Interviewer: This site on a DUF551 domain-containing protein sets greasy methionines and phenylalanines among charged side chains, mostly on loops. A binder has to cover the former without stranding the latter.

The target is: MENRWIPVSEKMPEERDSMFAKFKGTSKWKEAMFEKISKDVLVTILFKQSLFVQSAHTVDGKWKNDLLKLGGKVVAWMPLPEPYKEK

The starting minibinder is: SSVYFYEAAASMFSMNEKGESPLARIVAKKFGRPAYLEYEDGKYKLVFEDEDEDDKELRKEAREFLRDQFKEFGLPEDVIEDLLDDLFPDLQ

A model of the two together, with the target as the first chain:
């Protein structure tokens, strides 16, 4: 089965415990830490009526990408392909 | 120090299904040997390719190298020590 775009309304990427998760509920927890993170994925971002493909990931269930800071919205995602290998 | 330094740390721990990651890549480049991250039950462990018990000194050097990198990121010392303990569980 080939990869397909997954609408965010259907499913969000799976998240794993972050490297900081073990500190939650302890005196070592800092405000900027986060508990969960996803792998990097391809995203389709809707920005000003146009669609763009970029990479992104989620942190505690929320998308992280620079276009989102400018008002973009992730509408779909799919797993990243494996890297290009020479020879 | 900026508000984004924890995001930089998160990027360094990103990894694919093979365990390739930016963190493992800087270690591999520093020591001239392929390295990977392993993830299990919330713990991130650094592993060199074809590693055995004879590589304990290499792992000690890598631990000190990453300590310096994490300090440059601005992570608190107590957080750094706990992260390094996970990355190198065979070292005290």
């Amino acid at each position: 089965m080939e990869n397909r775009w997954i609408p965010v309304s259907e499913k969000m990427p799976e998240e794993r415990d972050s490297m900081f998760a073990k500190f939650k509920g302890t005196s070592k927890w800092k405000e900027a830490m986060f508990e969960k993170i996803s792998k990097d994925v391809l995203v389709t971002i809707l920005f000003k009526q146009s669609l763009f493909v970029q990479s992104a990931h989620t942190v505690d269930g929320k998308w992280k990408n620079d276009l989102l800071k400018l008002g973009g919205k992730v509408v779909a995602w799919m797993p990243l392909p494996e890297p290009y290998k020479e020879k | 120090s900026s508000v984004y330094f924890y995001e930089a740390a998160a990027s360094m721990f990103s990894m694919n299904e093979k365990g390739e990651s930016p963190l493992a890549r800087i270690v591999a480049k520093k020591f001239g040997r392929p390295a990977y991250l392993e993830y299990e039950d919330g713990k991130y462990k650094l592993v060199f390719e074809d590693e055995d018990e004879d590589d304990k000194e290499l792992r000690k050097e890598a631990r000190e190298f990453l300590r310096d990198q994490f300090k440059e990121f601005g992570l608190p010392e107590d957080v750094i020590e706990d992260l390094l303990d996970d990355l190198f569980p065979d070292l005290q």

What kind of evidence do we have?

Designer: All structures and binding effects here are computational predictions, with no experimental measurements behind them.

Interviewer: The first trial makes the binder replacements Y4F and Y44L. What do those tyrosines touch?

Designer: Y4 only grazes target K69, while strand residue Y44 lies against target R16 and M19 and hydrogen-bonds to R16 and the D17 backbone. The pair ranks far worse, with no reliable pose. Leucine cannot make those hydrogen bonds, a plausible cause, though Y4F may contribute.

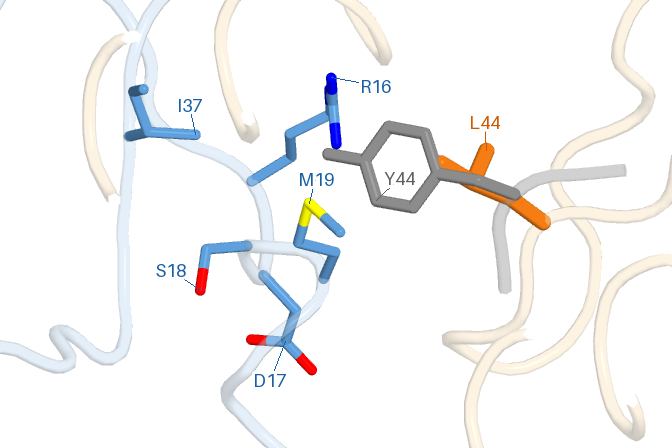
Y44L is shown near target R16, D17 and M19, with the old side chain gray, the new one orange and target residues blue. Each close-up shows one of several predicted models, with close polar atoms joined by dashes; the text goes by what most predictions agree on, which may be fewer bonds.

Interviewer: What about A10G with D82E?

Designer: A10, in the binder's first helix, rests on target F34. D82, in its fourth, meets target K22 and F23 and forms a salt bridge with K28. The design ranks about the same and is set aside. The longer E82 bridges to both lysines and G10's backbone bonds to target H57, but binder Y6 leaves target F20 and M33, perhaps offsetting the gains.

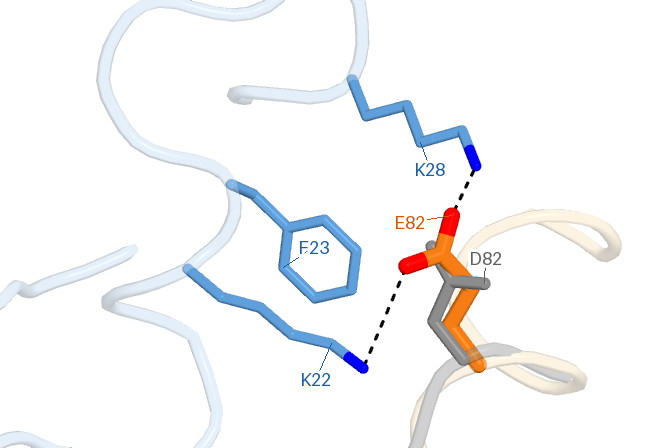
D82E is shown with target K22, F23 and K28.

Interviewer: And S14H with M15E, in the binder's loop?

Designer: Both old residues brush target R16, with S14 also near D40 and M15 near K39. The ranking is essentially unchanged, so neither is kept. H14 hydrogen-bonds to target D40 and touches H57, while E15 pairs with R16 and bonds backbone to backbone with D40. Binder Y44 loses some contacts, which may cancel the benefit.

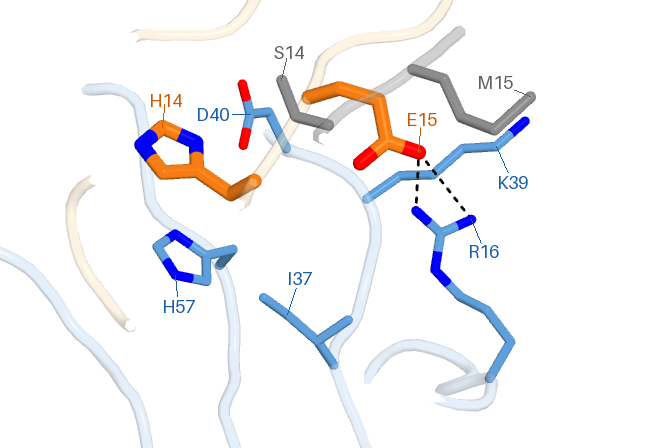
S14H and M15E are shown near target R16, D40 and H57.

Interviewer: What does V79I do alone?

Designer: V79, in the fourth helix, nestles among target F20, F23 and M33. Isoleucine ranks worse, and its pose is uncertain. The extra carbon may crowd a spot that valine already fills.

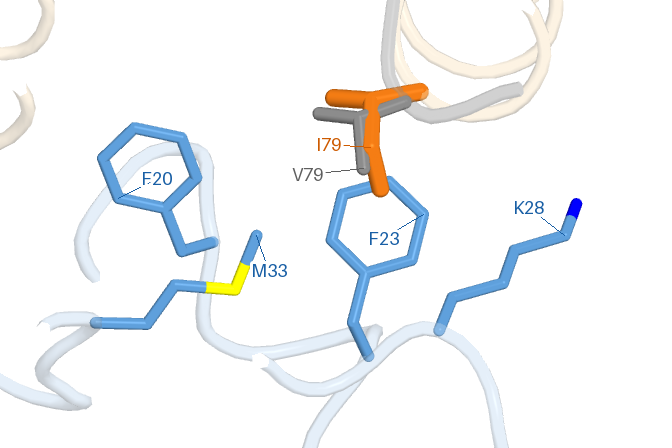
V79I is shown among target F20, F23 and M33.

Interviewer: Next come Y44W, L75K and L83F.

Designer: Y44 holds the target's R16 to M19 stretch, loop residue L75 skims target F20, and helical L83 contacts target M19. This ranks far worse, without a dependable pose. Added bulk near M19 or a charge near F20 could be responsible.

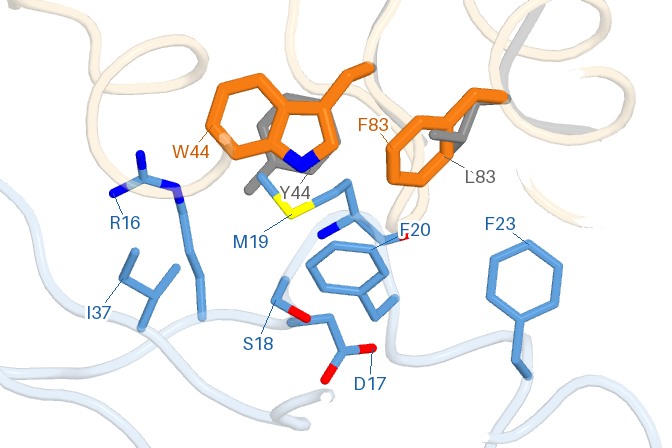
Y44W and L83F are shown near target R16, D17, M19 and F23.

Interviewer: How about A10F with D86S?

Designer: A10 sits against target F34, and D86, in the fourth helix, pairs with target K22. Together the replacements rank far worse and give no trustworthy pose. Phenylalanine may not fit, and serine gives up the charge that the salt bridge needs.

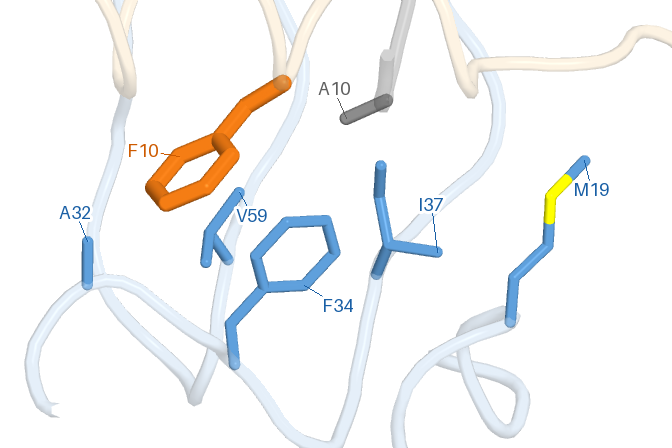
A10F is shown near target M19, F34 and V59.

Interviewer: And A9S, S14F and Y39W together?

Designer: A9 lightly touches target M19 and F20, and S14 lies near target R16 and D40. Strand residue Y39 leans on target R16 and bonds to the D17 backbone. The trio ranks worse, with its placement unresolved. Tryptophan lacks tyrosine's hydroxyl and phenylalanine offers D40 no hydrogen bond, but the effects cannot be separated.

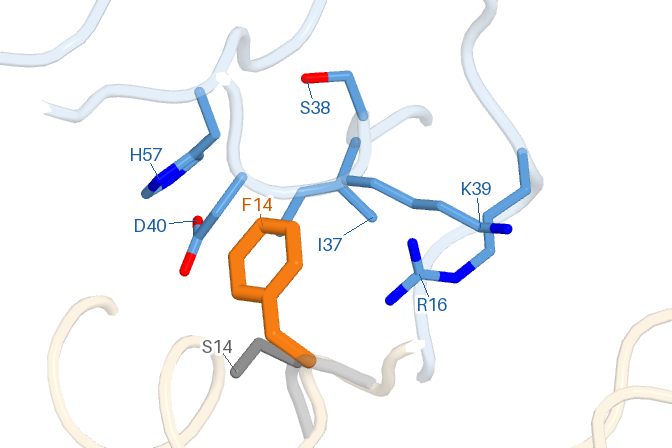
S14F is laid onto the earlier design's pose near target R16, D40 and H57.

Interviewer: What happens with K18W?

Designer: K18, in the binder's loop, sits near target K85, a like charge. The replacement ranks better and becomes the current lead. Tryptophan spreads across target L80, P81, E82 and P83. Prolines make good partners for aromatic rings, so it probably helps both by covering that surface and by removing repulsion. Elsewhere, binder F5 gains target A32, and A10's backbone bonds to target H57.

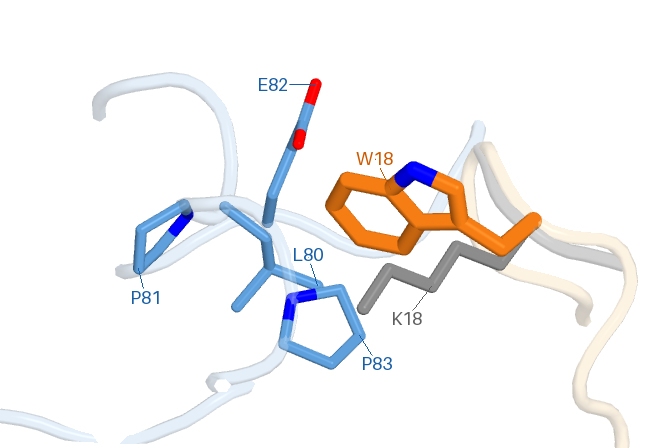
K18W is shown by target L80, P81, E82 and P83, with the old binder laid onto the new pose.

Interviewer: Now S14H and D82E are combined.

Designer: In the current lead, S14 bonds to target D40 and touches H57, while D82 meets target K22, F23 and K28. The combination ranks better, and both are carried forward. H14 keeps the hydrogen bond and lies more fully against D40, and E82 adds a salt bridge to K22. Each appeared earlier in a neutral pair, so their partners or the presence of W18 may matter.

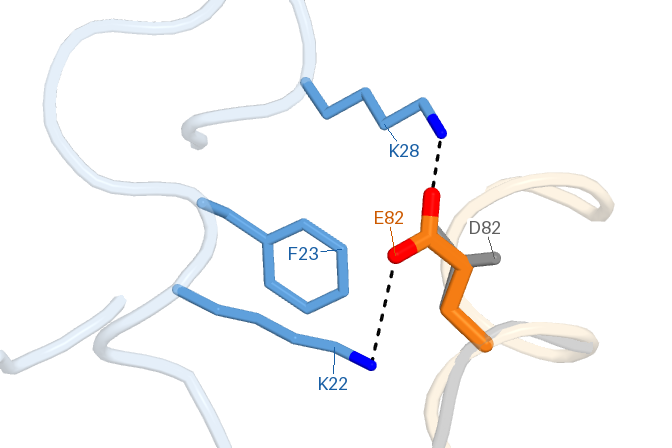
D82E is shown beside target K22, F23 and K28.

Interviewer: What about W18Y with V79I?

Designer: W18 covers target L80 through P83, and V79 now contacts target F23 and M33. The result ranks far worse. Y18 reaches only P83, I79 adds target K28, and the binder's loop loses hydrogen bonds to target D40. The smaller ring probably covers too little, although V79I was also unfavorable alone.

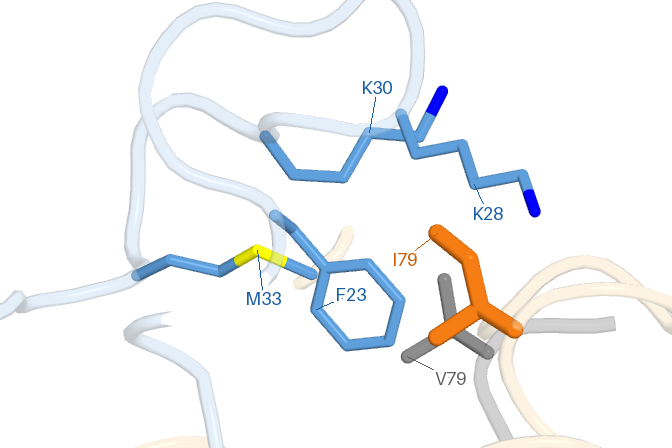
V79I is shown with target F23, K28 and M33.

Interviewer: Then Y4E, A9L and E20D?

Designer: Binder Y4 and E20 have no lasting contact with the target, and A9 just reaches target F20 and F34. This set ranks better and becomes the current lead. L9 settles against target F20 and A32, and binder L23 gains target M19. E4 stays clear and D20 only grazes target D40, so leucine's greater nonpolar coverage is the likeliest explanation, though no trial isolates it.

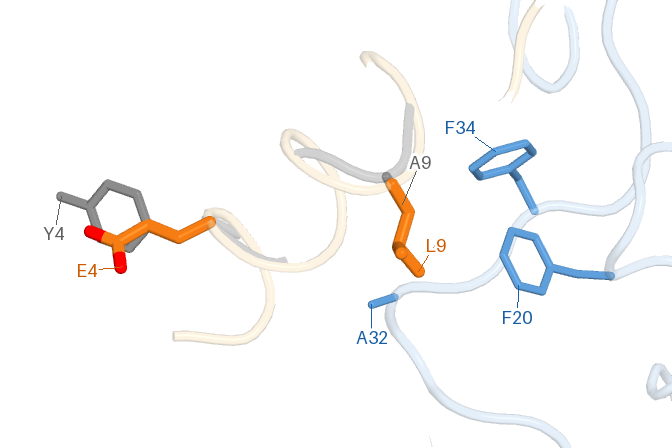
A9L and Y4E are shown with target F20, A32 and F34.

Interviewer: How do S2E and M15V fare?

Designer: S2, early in the first helix, brushes target E31 and A32, and M15 bonds backbone to backbone with target D40. They rank far worse, and no firm pose emerges. Glutamate might be repelled by E31, while valine, branched close to the backbone, might distort the loop.

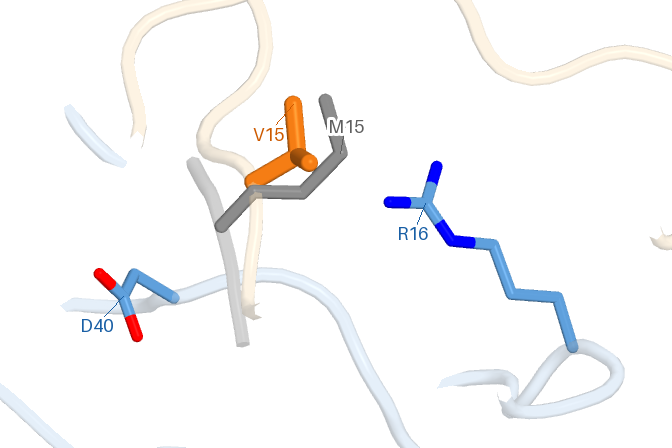
M15V is shown near target R16 and D40.

Interviewer: Suppose S2E goes with A10E instead.

Designer: S2 is near target E31, and A10's backbone bonds to target H57. This too ranks far worse, with no convincing placement. A10E may push a charge into tight, largely nonpolar surroundings, but S2E clouds the comparison.

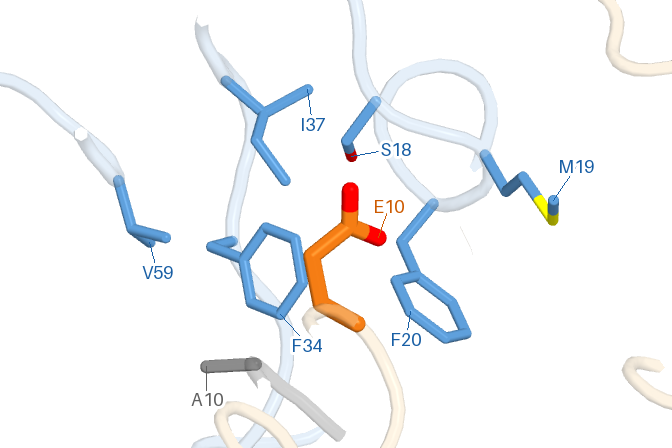
A10E is laid onto the earlier design's pose near target M19, F20, F34 and V59.

Interviewer: And A10E, M15V and D68N?

Designer: A10 and M15 make backbone bonds to target H57 and D40, respectively, while D68, in the third helix, makes no consistent contact. The variant ranks far worse and cannot be placed reliably. Suspicion falls mainly on the replacements at the interface.

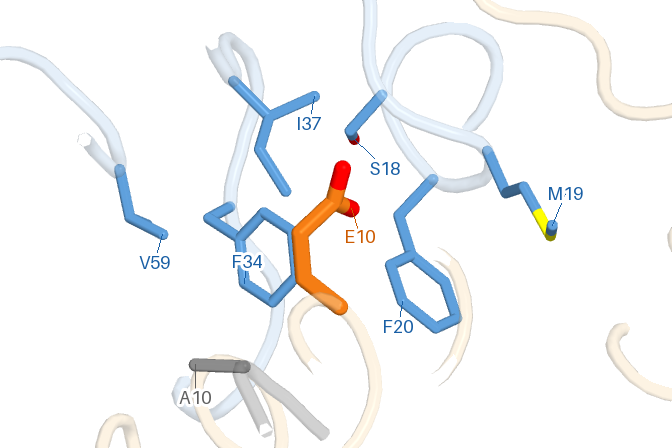
A10E is overlaid on the earlier design's pose beside target F20, F34 and I37.

Interviewer: What about S2E with F5A?

Designer: S2 skims target E31 and A32, and F5, a helical turn along, rests on A32. The pair ranks far worse. A5 loses that contact and E2 only grazes target K30 and A32. Binder Y6 trades target F34, V59 and K64 for F20 and M33, suggesting that F5's ring helps position the helix, though S2E could also move it.

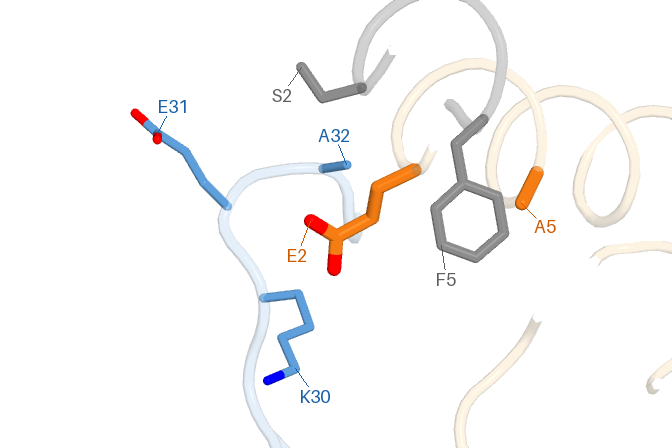
S2E and F5A are shown near target K30, E31 and A32.

Interviewer: Take A10E and M15V by themselves.

Designer: The old residues supply those backbone bonds to target H57 and D40. Again the design ranks far worse, lacking a credible pose. D68N is therefore not needed for the drop, but either remaining replacement could cause it.

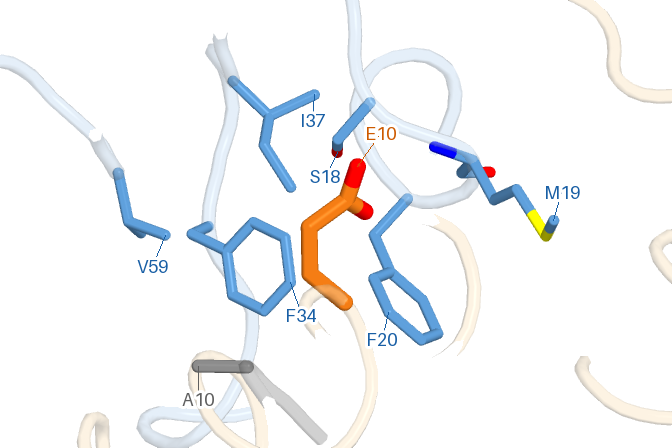
A10E is placed on the earlier design's pose near target M19, F34 and V59.

Interviewer: And S2E, M15V and E72S?

Designer: S2 borders target E31 and A32, M15 bonds to target D40, and E72, in the third helix, has no regular partner on the target. It ranks far worse, and the binder shifts. E2 lies against target A32, while V15 loses the D40 bond and merely brushes target R16. Binder F5 and Y6 lose contacts too. Valine may disturb the loop, yet glutamate here kept the backbone bond earlier, so methionine itself may not be essential.

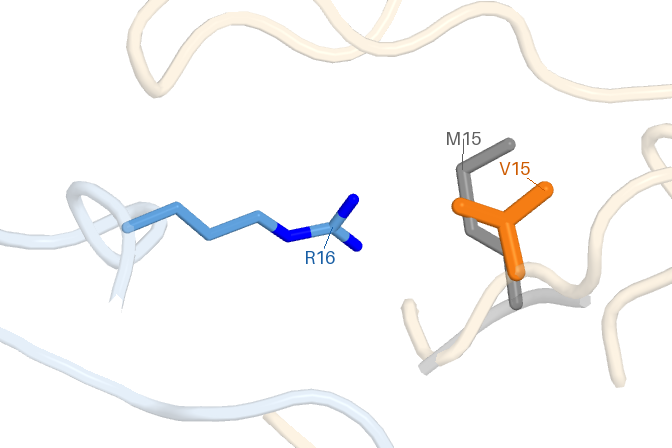
M15V is shown near target R16, with the old binder laid onto the new pose.

Interviewer: Which design comes out best overall?

Designer: The one carrying Y4E, A9L, S14H, K18W, E20D and D82E. It ranks far better than the start, with a confidently predicted interface.

Its sequence is: SSVEFYEALASMFHMNEWGDSPLARIVAKKFGRPAYLEYEDGKYKLVFEDEDEDDKELRKEAREFLRDQFKEFGLPEDVIEELLDDLFPDLQ

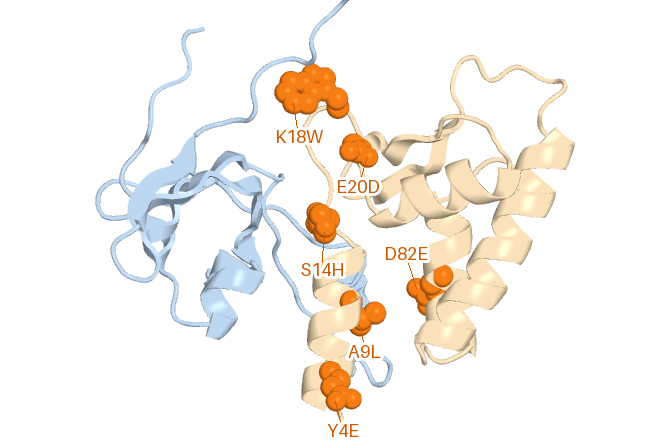
The final complex shows the target in pale blue, the binder in pale orange and side chains differing from the start as orange spheres.

Interviewer: So what does this target want from a binder?

Designer: The predictions favor broad nonpolar coverage with polar partners around it. The clearest case is tryptophan at binder position 18, over target L80 through P83. Binder F5, Y6, L9 and F13 cover the target's M19, F20, A32 and F34 patch, while V79 and L83 meet target F23.

Among polar contacts, the predictions favor binder H14 and the backbone at 15 facing target D40, tyrosine at 44 bonding to the target's D17 backbone, and acids at 82 and 86 for target K22, with E82 also reaching K28. Binder Y6 and E7 engage target K64.

The firmest things to avoid are lysine at binder position 18 and isoleucine at 79. The predictions also disfavor designs with bulk or charge at 10, valine at 15, glutamate at 2, or the loss of F5, Y44 or D86, though those replacements were only seen in combinations.